# Substitutions in a minibinder against a DUF2322 family protein

The starting design was a 94-residue, mostly helical minibinder, modelled against a DUF2322 family protein from Acidithiobacillaceae. All structures, and all judgments of whether binding rose, fell or held, were computed rather than measured.

Target sequence: MTYQQGTTMSTTTLPNIDHVCKLLLYGGPLAQLQGELVKQPDQEISVAVLYQLALRHGVISPTAAREGLALLAAAGPAGDAGRAILERVLAEGDFLAVRVTR

Starting binder sequence: SPIVEGAIRHAKFALVILQAKPDDEVVFSKENLKLYQDDLKELKRESKSKKVKKIIEVLQKVYDLFAAGALTEKLKKKYGKIVLKDIIYLNKIN

Folding the sequences together gives this model.
């Protein structure tokens, strides 16, 4: 049984992202590249959460985005990039498909 | 149209699968793929347009090939061109 500091919930273990260089995010009318999220020390949790959302939901839909914002709520500045992307999904009502580059 | 909008979402997802480079991972669980296949089947059943039904059949084929690990680079190029044309059509009639 694994606990994170300050939570009584069973920790959802974030996925291993050792193989990830960056996430490529696809959406819009022709499934174009909309953005990318590079794995850097200062945003690893953003990368891990978005990757987990894609594994769990298939795409980062508005439903997935609400879940991800909850996961990033206490992440501090490392969550900024992830939160910005997820807030855009909610605002636009579209989804993002995710590819990983190594 | 909810049916056309659904078909657009599936077509966009299929295009991401088809445009993936050989070493890139498309992040998509097998459980979610089956849910998407089921949704696509329902959209086909609900559609009243023969052309939309045929587009959905192409998307079903792409998902089936992806699930089976049978999407070769040659097939990705073939279906990528088809699905891109289909997205353009679906957006036009939506």
């Amino acid at each position: 049984m694994t606990y994170q500091q300050g939570t009584t919930m069973s920790t959802t273990t974030l996925p291993n992202i050792d193989h990830v260089c960056k996430l490529l995010l696809y959406g819009g009318p022709l499934a174009q590249l909309q953005g990318e999220l590079v794995k850097q020390p200062d945003q690893e949790i953003s990368v891990a959460v978005l990757y987990q959302l894609a594994l769990r939901h298939g795409v980062i839909s508005p439903t997935a985005a609400r879940e991800g914002l909850a996961l990033l709520a206490a992440a501090g500045p490392a969550g900024d990039a992830g939160r910005a992307i997820l807030e855009r999904v909610l605002a636009e009502g579209d989804f993002l498909a995710v590819r990983v580059t190594r | 149209s909810p049916i056309v909008e659904g078909a657009i979402r599936h077509a966009k997802f299929a295009l991401v699968i088809l445009q993936a480079k050989p070493d890139d991972e498309v992040v998509f669980s097998k459980e979610n793929l089956k849910l998407y296949q089921d949704d696509l089947k329902e959209l086909k059943r609900e559609s009243k347009s023969k052309k939309v039904k045929k587009i959905i059949e192409v998307l079903q084929k792409v998902y089936d090939l992806f699930a089976a690990g049978a999407l070769t680079e040659k097939l990705k190029k073939k279906y990528g061109k088809i699905v891109l044309k289909d997205i353009i059509y679906l957006n036009k009639i939506n």

The binder's first helix lay across target loops and strands, with binder R9 against target F95, binder K12 salt-bridged to target D94, and binder V16 against target Y26, A97 and R99. Binder E25 and V27 paired backbone to backbone with target V100 and V98. Binder S29 and N32 met the end of a target helix, while the binder's fourth helix reached target P29 and L30.

## Round 1: D23E

The first substitution was D23E, and predicted binding held about level. Binder D23, in a loop, only grazed target R102, and the longer glutamate just brushed target V100 and R102. Keeping the same charge at such a peripheral site probably changed little. The starting design remained the running best.

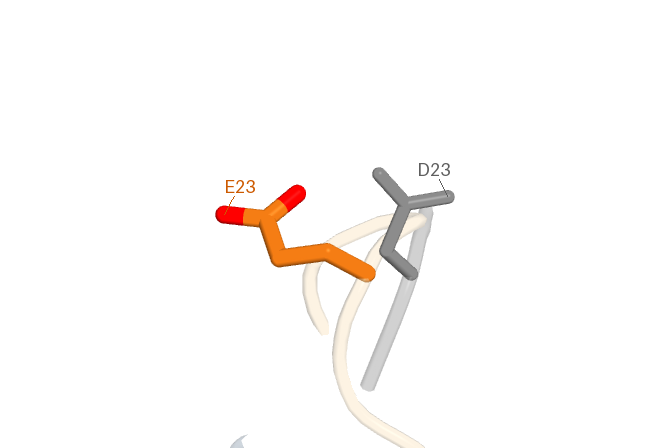
D23E, with no target residue near enough to draw; close-ups show the old side chain in gray, the new one in orange and target residues in blue. Only one of the repeated predictions is pictured each time, with dashes for its possible hydrogen bonds; the text counts only contacts that most of the models share.

## Round 2: K12R/D24E

With K12R/D24E included, the binder was predicted to outbind the running best by a wide margin. In the first helix, R12 kept the lysine's salt bridge to target D94 and hydrogen bond to the target G28 backbone, and it traded contact with target A31 for a closer fit against G28. In the binder's strand, E24 retained the salt bridge to target R99 and also reached target L24.

Both substitutions preserved charge while extending reach, which may have improved the fit, but their contributions could not be separated. Both were carried forward.

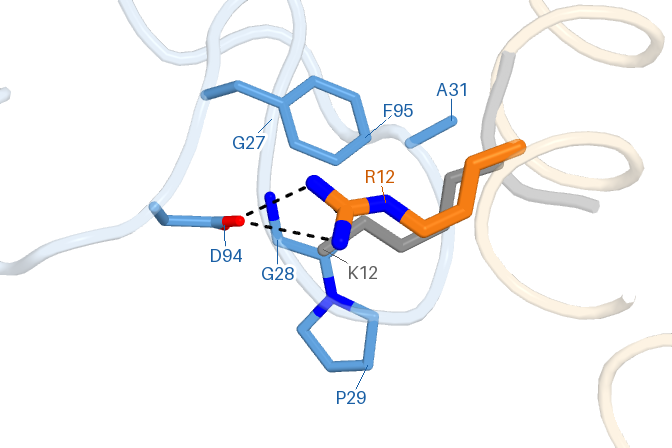
K12R beside target G28, P29, A31, D94 and F95.

## Round 3: E25Q

Predicted affinity following E25Q was roughly maintained relative to the running best. Glutamine preserved this strand position's backbone hydrogen bond with target V100, but lost the packing against V100 and the salt bridge to target R102. The negative charge therefore seemed dispensable. The substitution was not kept.

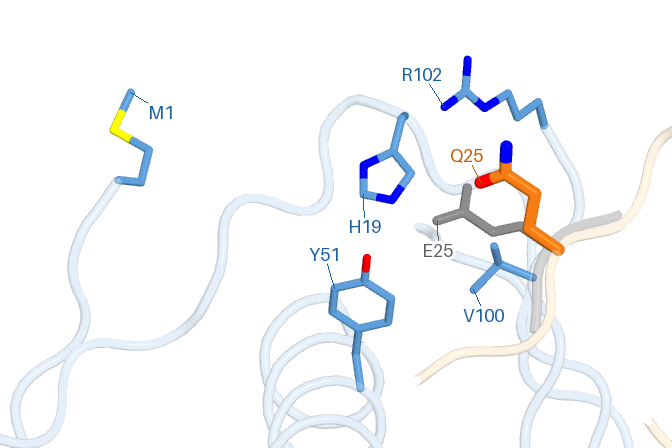
E25Q near target H19, Y51, V100 and R102.

## Round 4: D23R/V27S

Given D23R/V27S, modelled binding dropped sharply. Binder V27, in the loop after the strand, had nestled among target Y51, A54, L55 and V98, whereas binder D23 had only skimmed the surface. The variant could not be placed reliably, so its contacts were unknown.

A small polar serine would plausibly suit that hydrophobic patch poorly, although an arginine near target R102 could also have hurt. Neither substitution was kept.

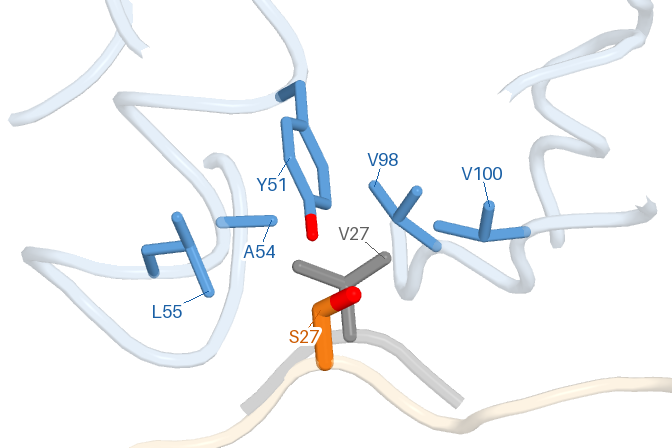
V27S with target Y51, A54, L55, V98 and V100.

## Round 5: Q19F

The substitution here was Q19F, and predicted binding worsened. Binder Q19, late in the first helix, had made only glancing contact with target A31 and R99. F19 formed a hydrogen bond to target R99 through its backbone, but the ring found no packing partner. The contacts did not clearly explain the decline, though an unburied aromatic group is a possible cost. Q19 stayed.

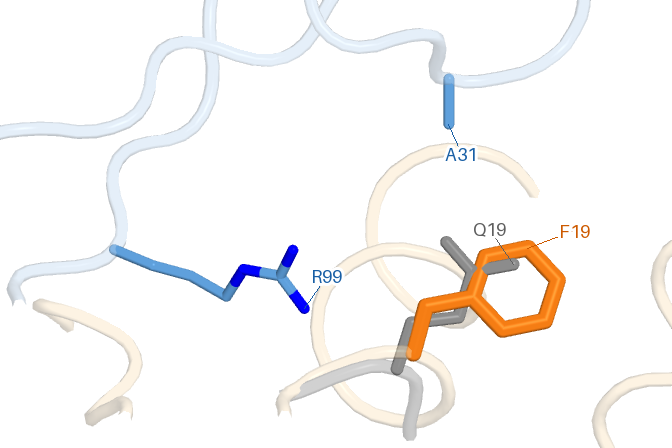
Q19F near target A31 and R99.

## Round 6: E25L

Carrying E25L, the binder was expected to underperform the running best. Leucine kept both the backbone pairing and the packing with target V100, but lost the salt bridge to target R102. Farther along, binder S29 and N32 lost their hydrogen bonds to the target L55 backbone.

Since glutamine had shed the same salt bridge harmlessly, lost polarity or the disturbance near target L55 seemed a likelier cause than lost charge. E25 was retained.

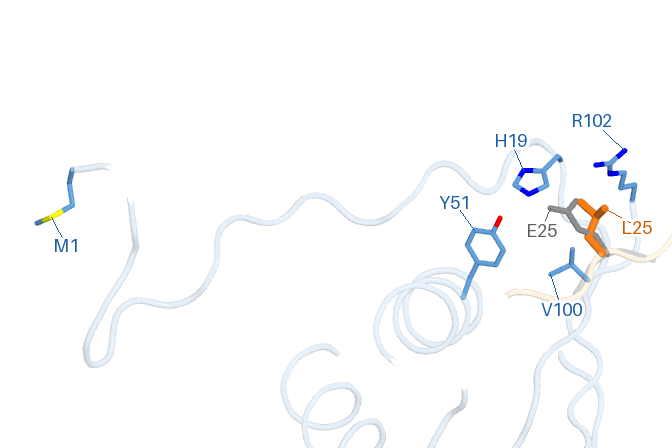
E25L near target H19, Y51, V100 and R102.

## Round 7: L15M/V27S

Computed affinity following L15M/V27S decreased greatly against the running best. Binder L15, in the first helix, had rested on target A31, and binder V27 on the hydrophobic patch around target L55. No trustworthy arrangement of the new complex emerged.

V27S had now appeared in two similarly affected variants, making it the main suspect, although it was never tested alone. The pair was discarded.

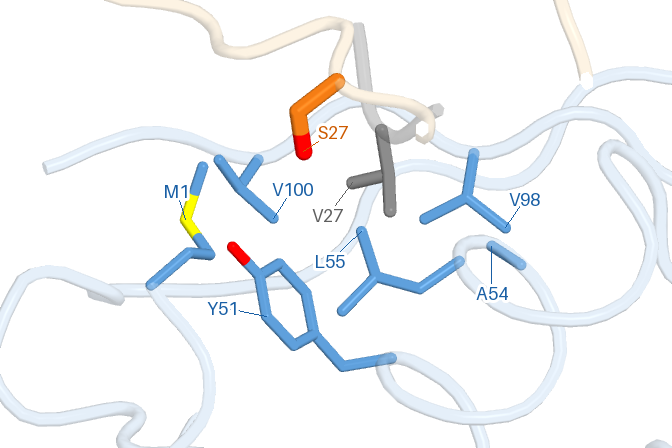
V27S, with the variant laid onto the earlier design's pose, among target Y51, A54, L55, V98 and V100.

## Round 8: E25Q/N32Y

Given E25Q/N32Y, predicted binding dropped. Q25 again kept only its backbone pairing with target V100. In the second helix, binder N32 had hydrogen-bonded to the backbone of target L55 and R56. Tyrosine lost the bond to L55, kept the one to R56, and leaned against target R56, H57 and G58.

Because E25Q alone had been neutral, N32Y was the likelier cause, perhaps through excess bulk at the end of the target helix. Neither was carried forward.

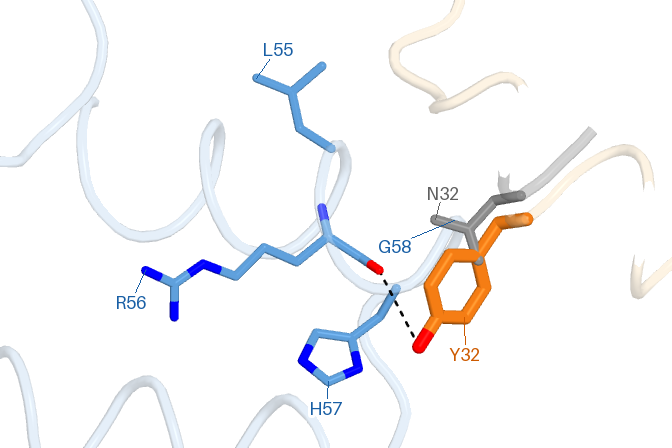
N32Y beside target L55, R56, H57 and G58.

## Round 9: R9F

This round examined R9F, and predicted binding improved greatly. Binder R9, in the first helix, had lain against target F95 without forming a salt bridge to the target. Phenylalanine kept that contact and added target V59, while nearby binder F13 gained contact with target A97.

An aromatic ring probably matched this nonpolar surface better than a flexible, charged side chain. R9F joined K12R/D24E in the running best.

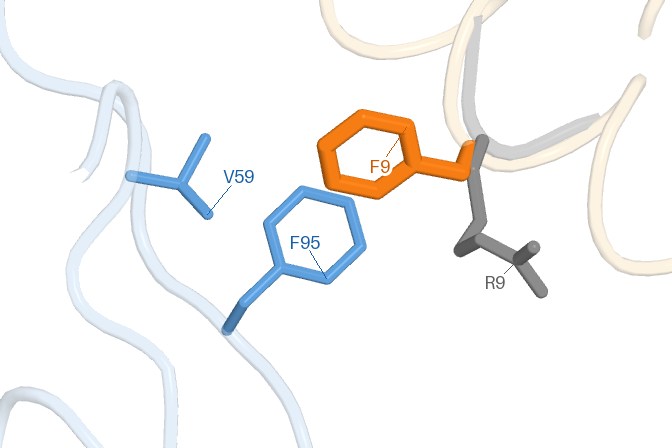
R9F with target V59 and F95.

## Round 10: V16K

With V16K included, the binder was predicted to fall far short of the running best. Binder V16, in the first helix, had fitted against target Y26, A97 and R99. Lysine kept the backbone hydrogen bond to R99 and still touched A97 and R99, but lost Y26. Placing a positive charge in a largely nonpolar site beside a target arginine was probably costly as well. V16 stayed.

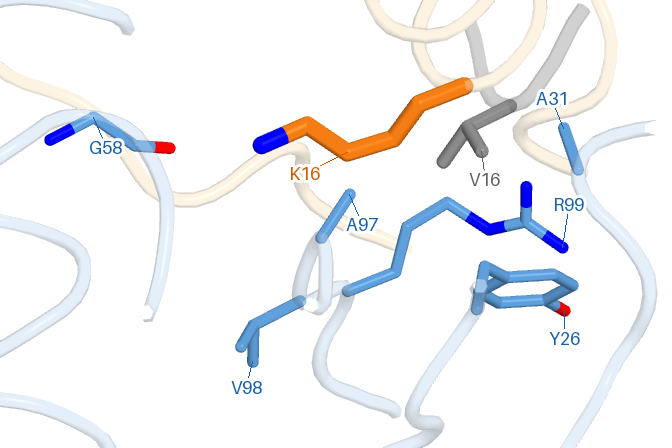
V16K among target Y26, A31, A97, V98 and R99.

## Round 11: V27W

Relative to the running best, modelled affinity decreased steeply after V27W. Tryptophan preserved the backbone pairing with target V98 and still met target Y51, A54, L55 and V100, but no longer packed against V98. Binder E25 also lost its packing with target V100, and binder N32 its hydrogen bond to target R56.

The large ring may have displaced its surroundings. Together with the serine variants, this suggested a site for a compact hydrophobic residue. V27 was retained.

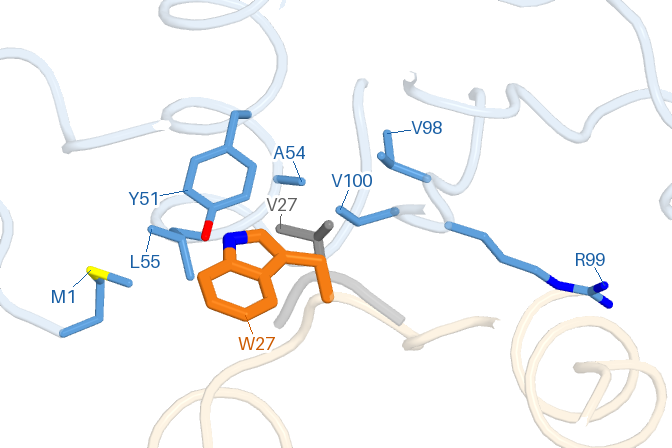
V27W among target Y51, A54, L55, V98 and V100.

## Round 12: R12T

Given R12T, computed binding dropped heavily. The short threonine touched target A31 and F95, but gave up the salt bridge to target D94, the hydrogen bond to target G28, and the packing along G28 and P29. Lysine and arginine had both made those polar links, so this helix position appeared to need length and positive charge. R12 stayed.

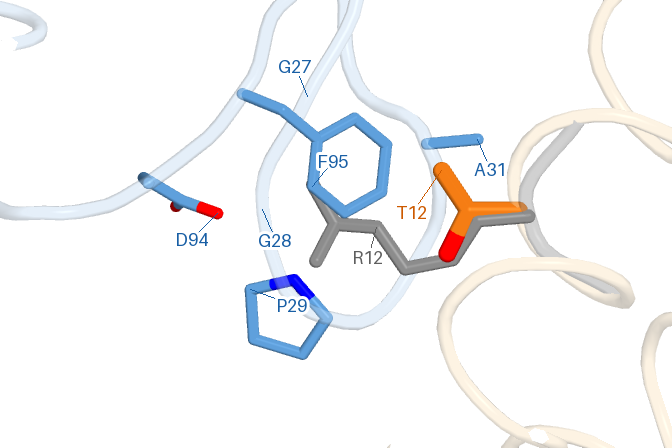
R12T beside target G28, P29, A31, D94 and F95.

## Round 13: Y36L

Next came Y36L, and predicted binding worsened greatly. In the running best, Y36 reached from the binder's second helix to hydrogen-bond with the target H57 backbone. Leucine made no consistent contact with the target, and binder N91 lost its hydrogen bond to target P29. Tyrosine's reach and hydroxyl probably helped hold the binder in position, and leucine offered neither. Y36 was retained.

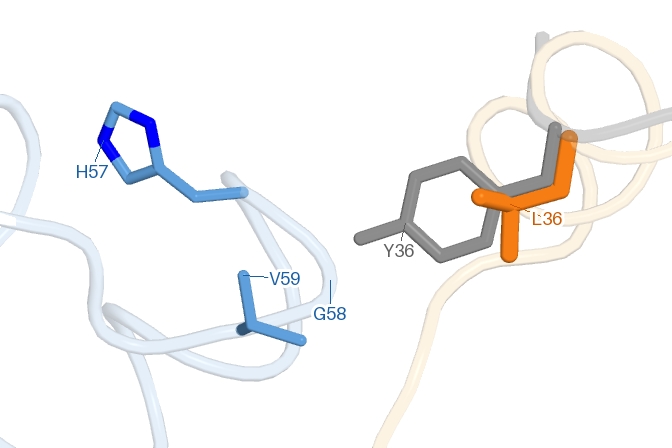
Y36L near target H57, G58 and V59.

## Round 14: I87L

With I87L in place, the binder was expected to outbind the running best. Both side chains extended from the fourth helix to rest on target L30. Elsewhere, binder R12 gained contact with target A31, while binder E25 lost its packing with target V100.

These shifts did not clearly account for the gain, though leucine's different branching may have suited the helix or the target loop. I87L was carried forward.

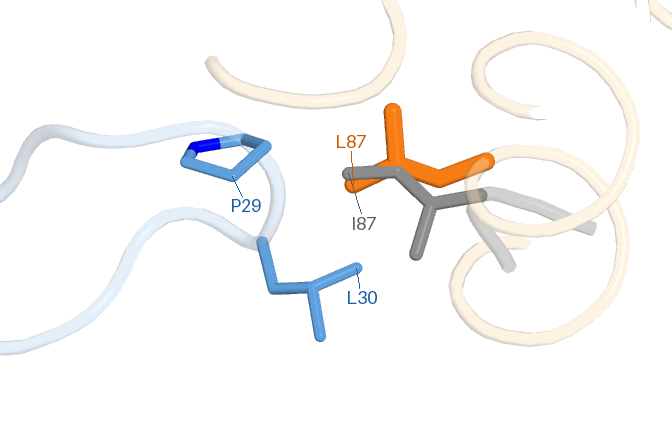
I87L beside target P29 and L30.

## Round 15: N32V

Predicted affinity following N32V increased over the running best. By this stage, binder N32 lay against target H57 and G58 and hydrogen-bonded to the G58 backbone. Valine gave up that bond but kept the packing, and binder S29 gained a backbone-to-backbone hydrogen bond with target L55.

A side-chain hydrogen bond thus seemed unnecessary here. A compact residue may have let this segment settle in a way that tyrosine had not. N32V was carried forward.

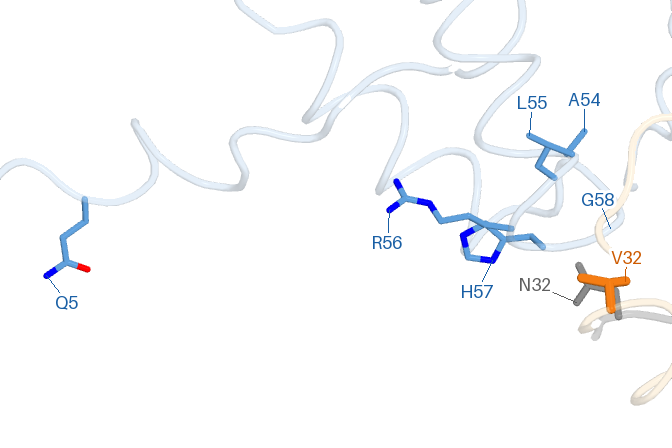
N32V beside target L55, R56, H57 and G58.

## Round 16: A20D/L87F

Given A20D/L87F, modelled binding dropped. Binder A20, in the loop after the first helix, had touched target R99, but aspartate found no lasting contact despite its complementary charge. At binder position 87, phenylalanine met target P29 in place of L30.

Binder R12 lost its packing against target G28, P29 and A31, while binder I17 gained a hydrogen bond to target R99 and binder Q19 engaged target Y26 and A31. This suggested a shift of the first helix, for which neither substitution could be blamed alone. Neither was kept.

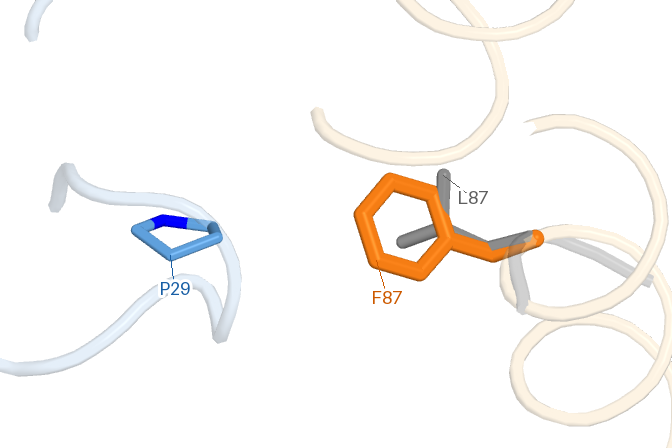
L87F beside target P29, with the old binder laid onto the new pose.

## The resulting design: R9F/K12R/D24E/N32V/I87L

The best design overall came from round 15. It was predicted to bind far better than the start, and its interface was modelled with confidence.

Final binder sequence: SPIVEGAIFHARFALVILQAKPDEEVVFSKEVLKLYQDDLKELKRESKSKKVKKIIEVLQKVYDLFAAGALTEKLKKKYGKIVLKDLIYLNKIN

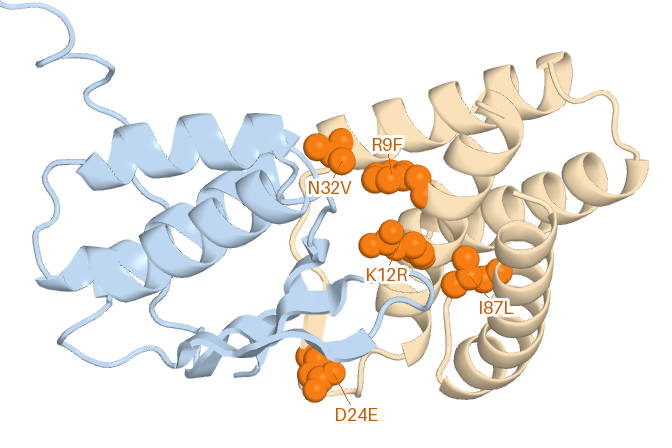
The whole final complex, with the target in pale blue, the binder in pale orange and the side chains that differ from the start as orange spheres.

## What this target wants from a binder

Along the binder's first helix, the predictions favored an aromatic residue at 9 against target V59 and F95, a long positive side chain at 12 reaching target D94 and G28, and a compact nonpolar residue at 16 against target Y26 and A97.

In the binder's strand and following loop, the favored designs paired their backbone with target V98 and V100. They had an acid at 24 facing target R99, a polar residue at 25, and valine at 27 in the patch around target Y51 and L55. On the other helices, the predictions preferred valine at 32 and tyrosine at 36 near target H57, and leucine at 87 against target L30.

The predictions argued against a short side chain at binder position 12, lysine at 16, phenylalanine at 19, leucine at 25 or 36, and tryptophan at 27. Serine at 27 and tyrosine at 32 also looked unfavorable, though only in paired substitutions, as did the combination A20D/L87F. Added hydrophobic bulk appeared to help predicted binding only where the target offered both a nonpolar surface and room to receive it.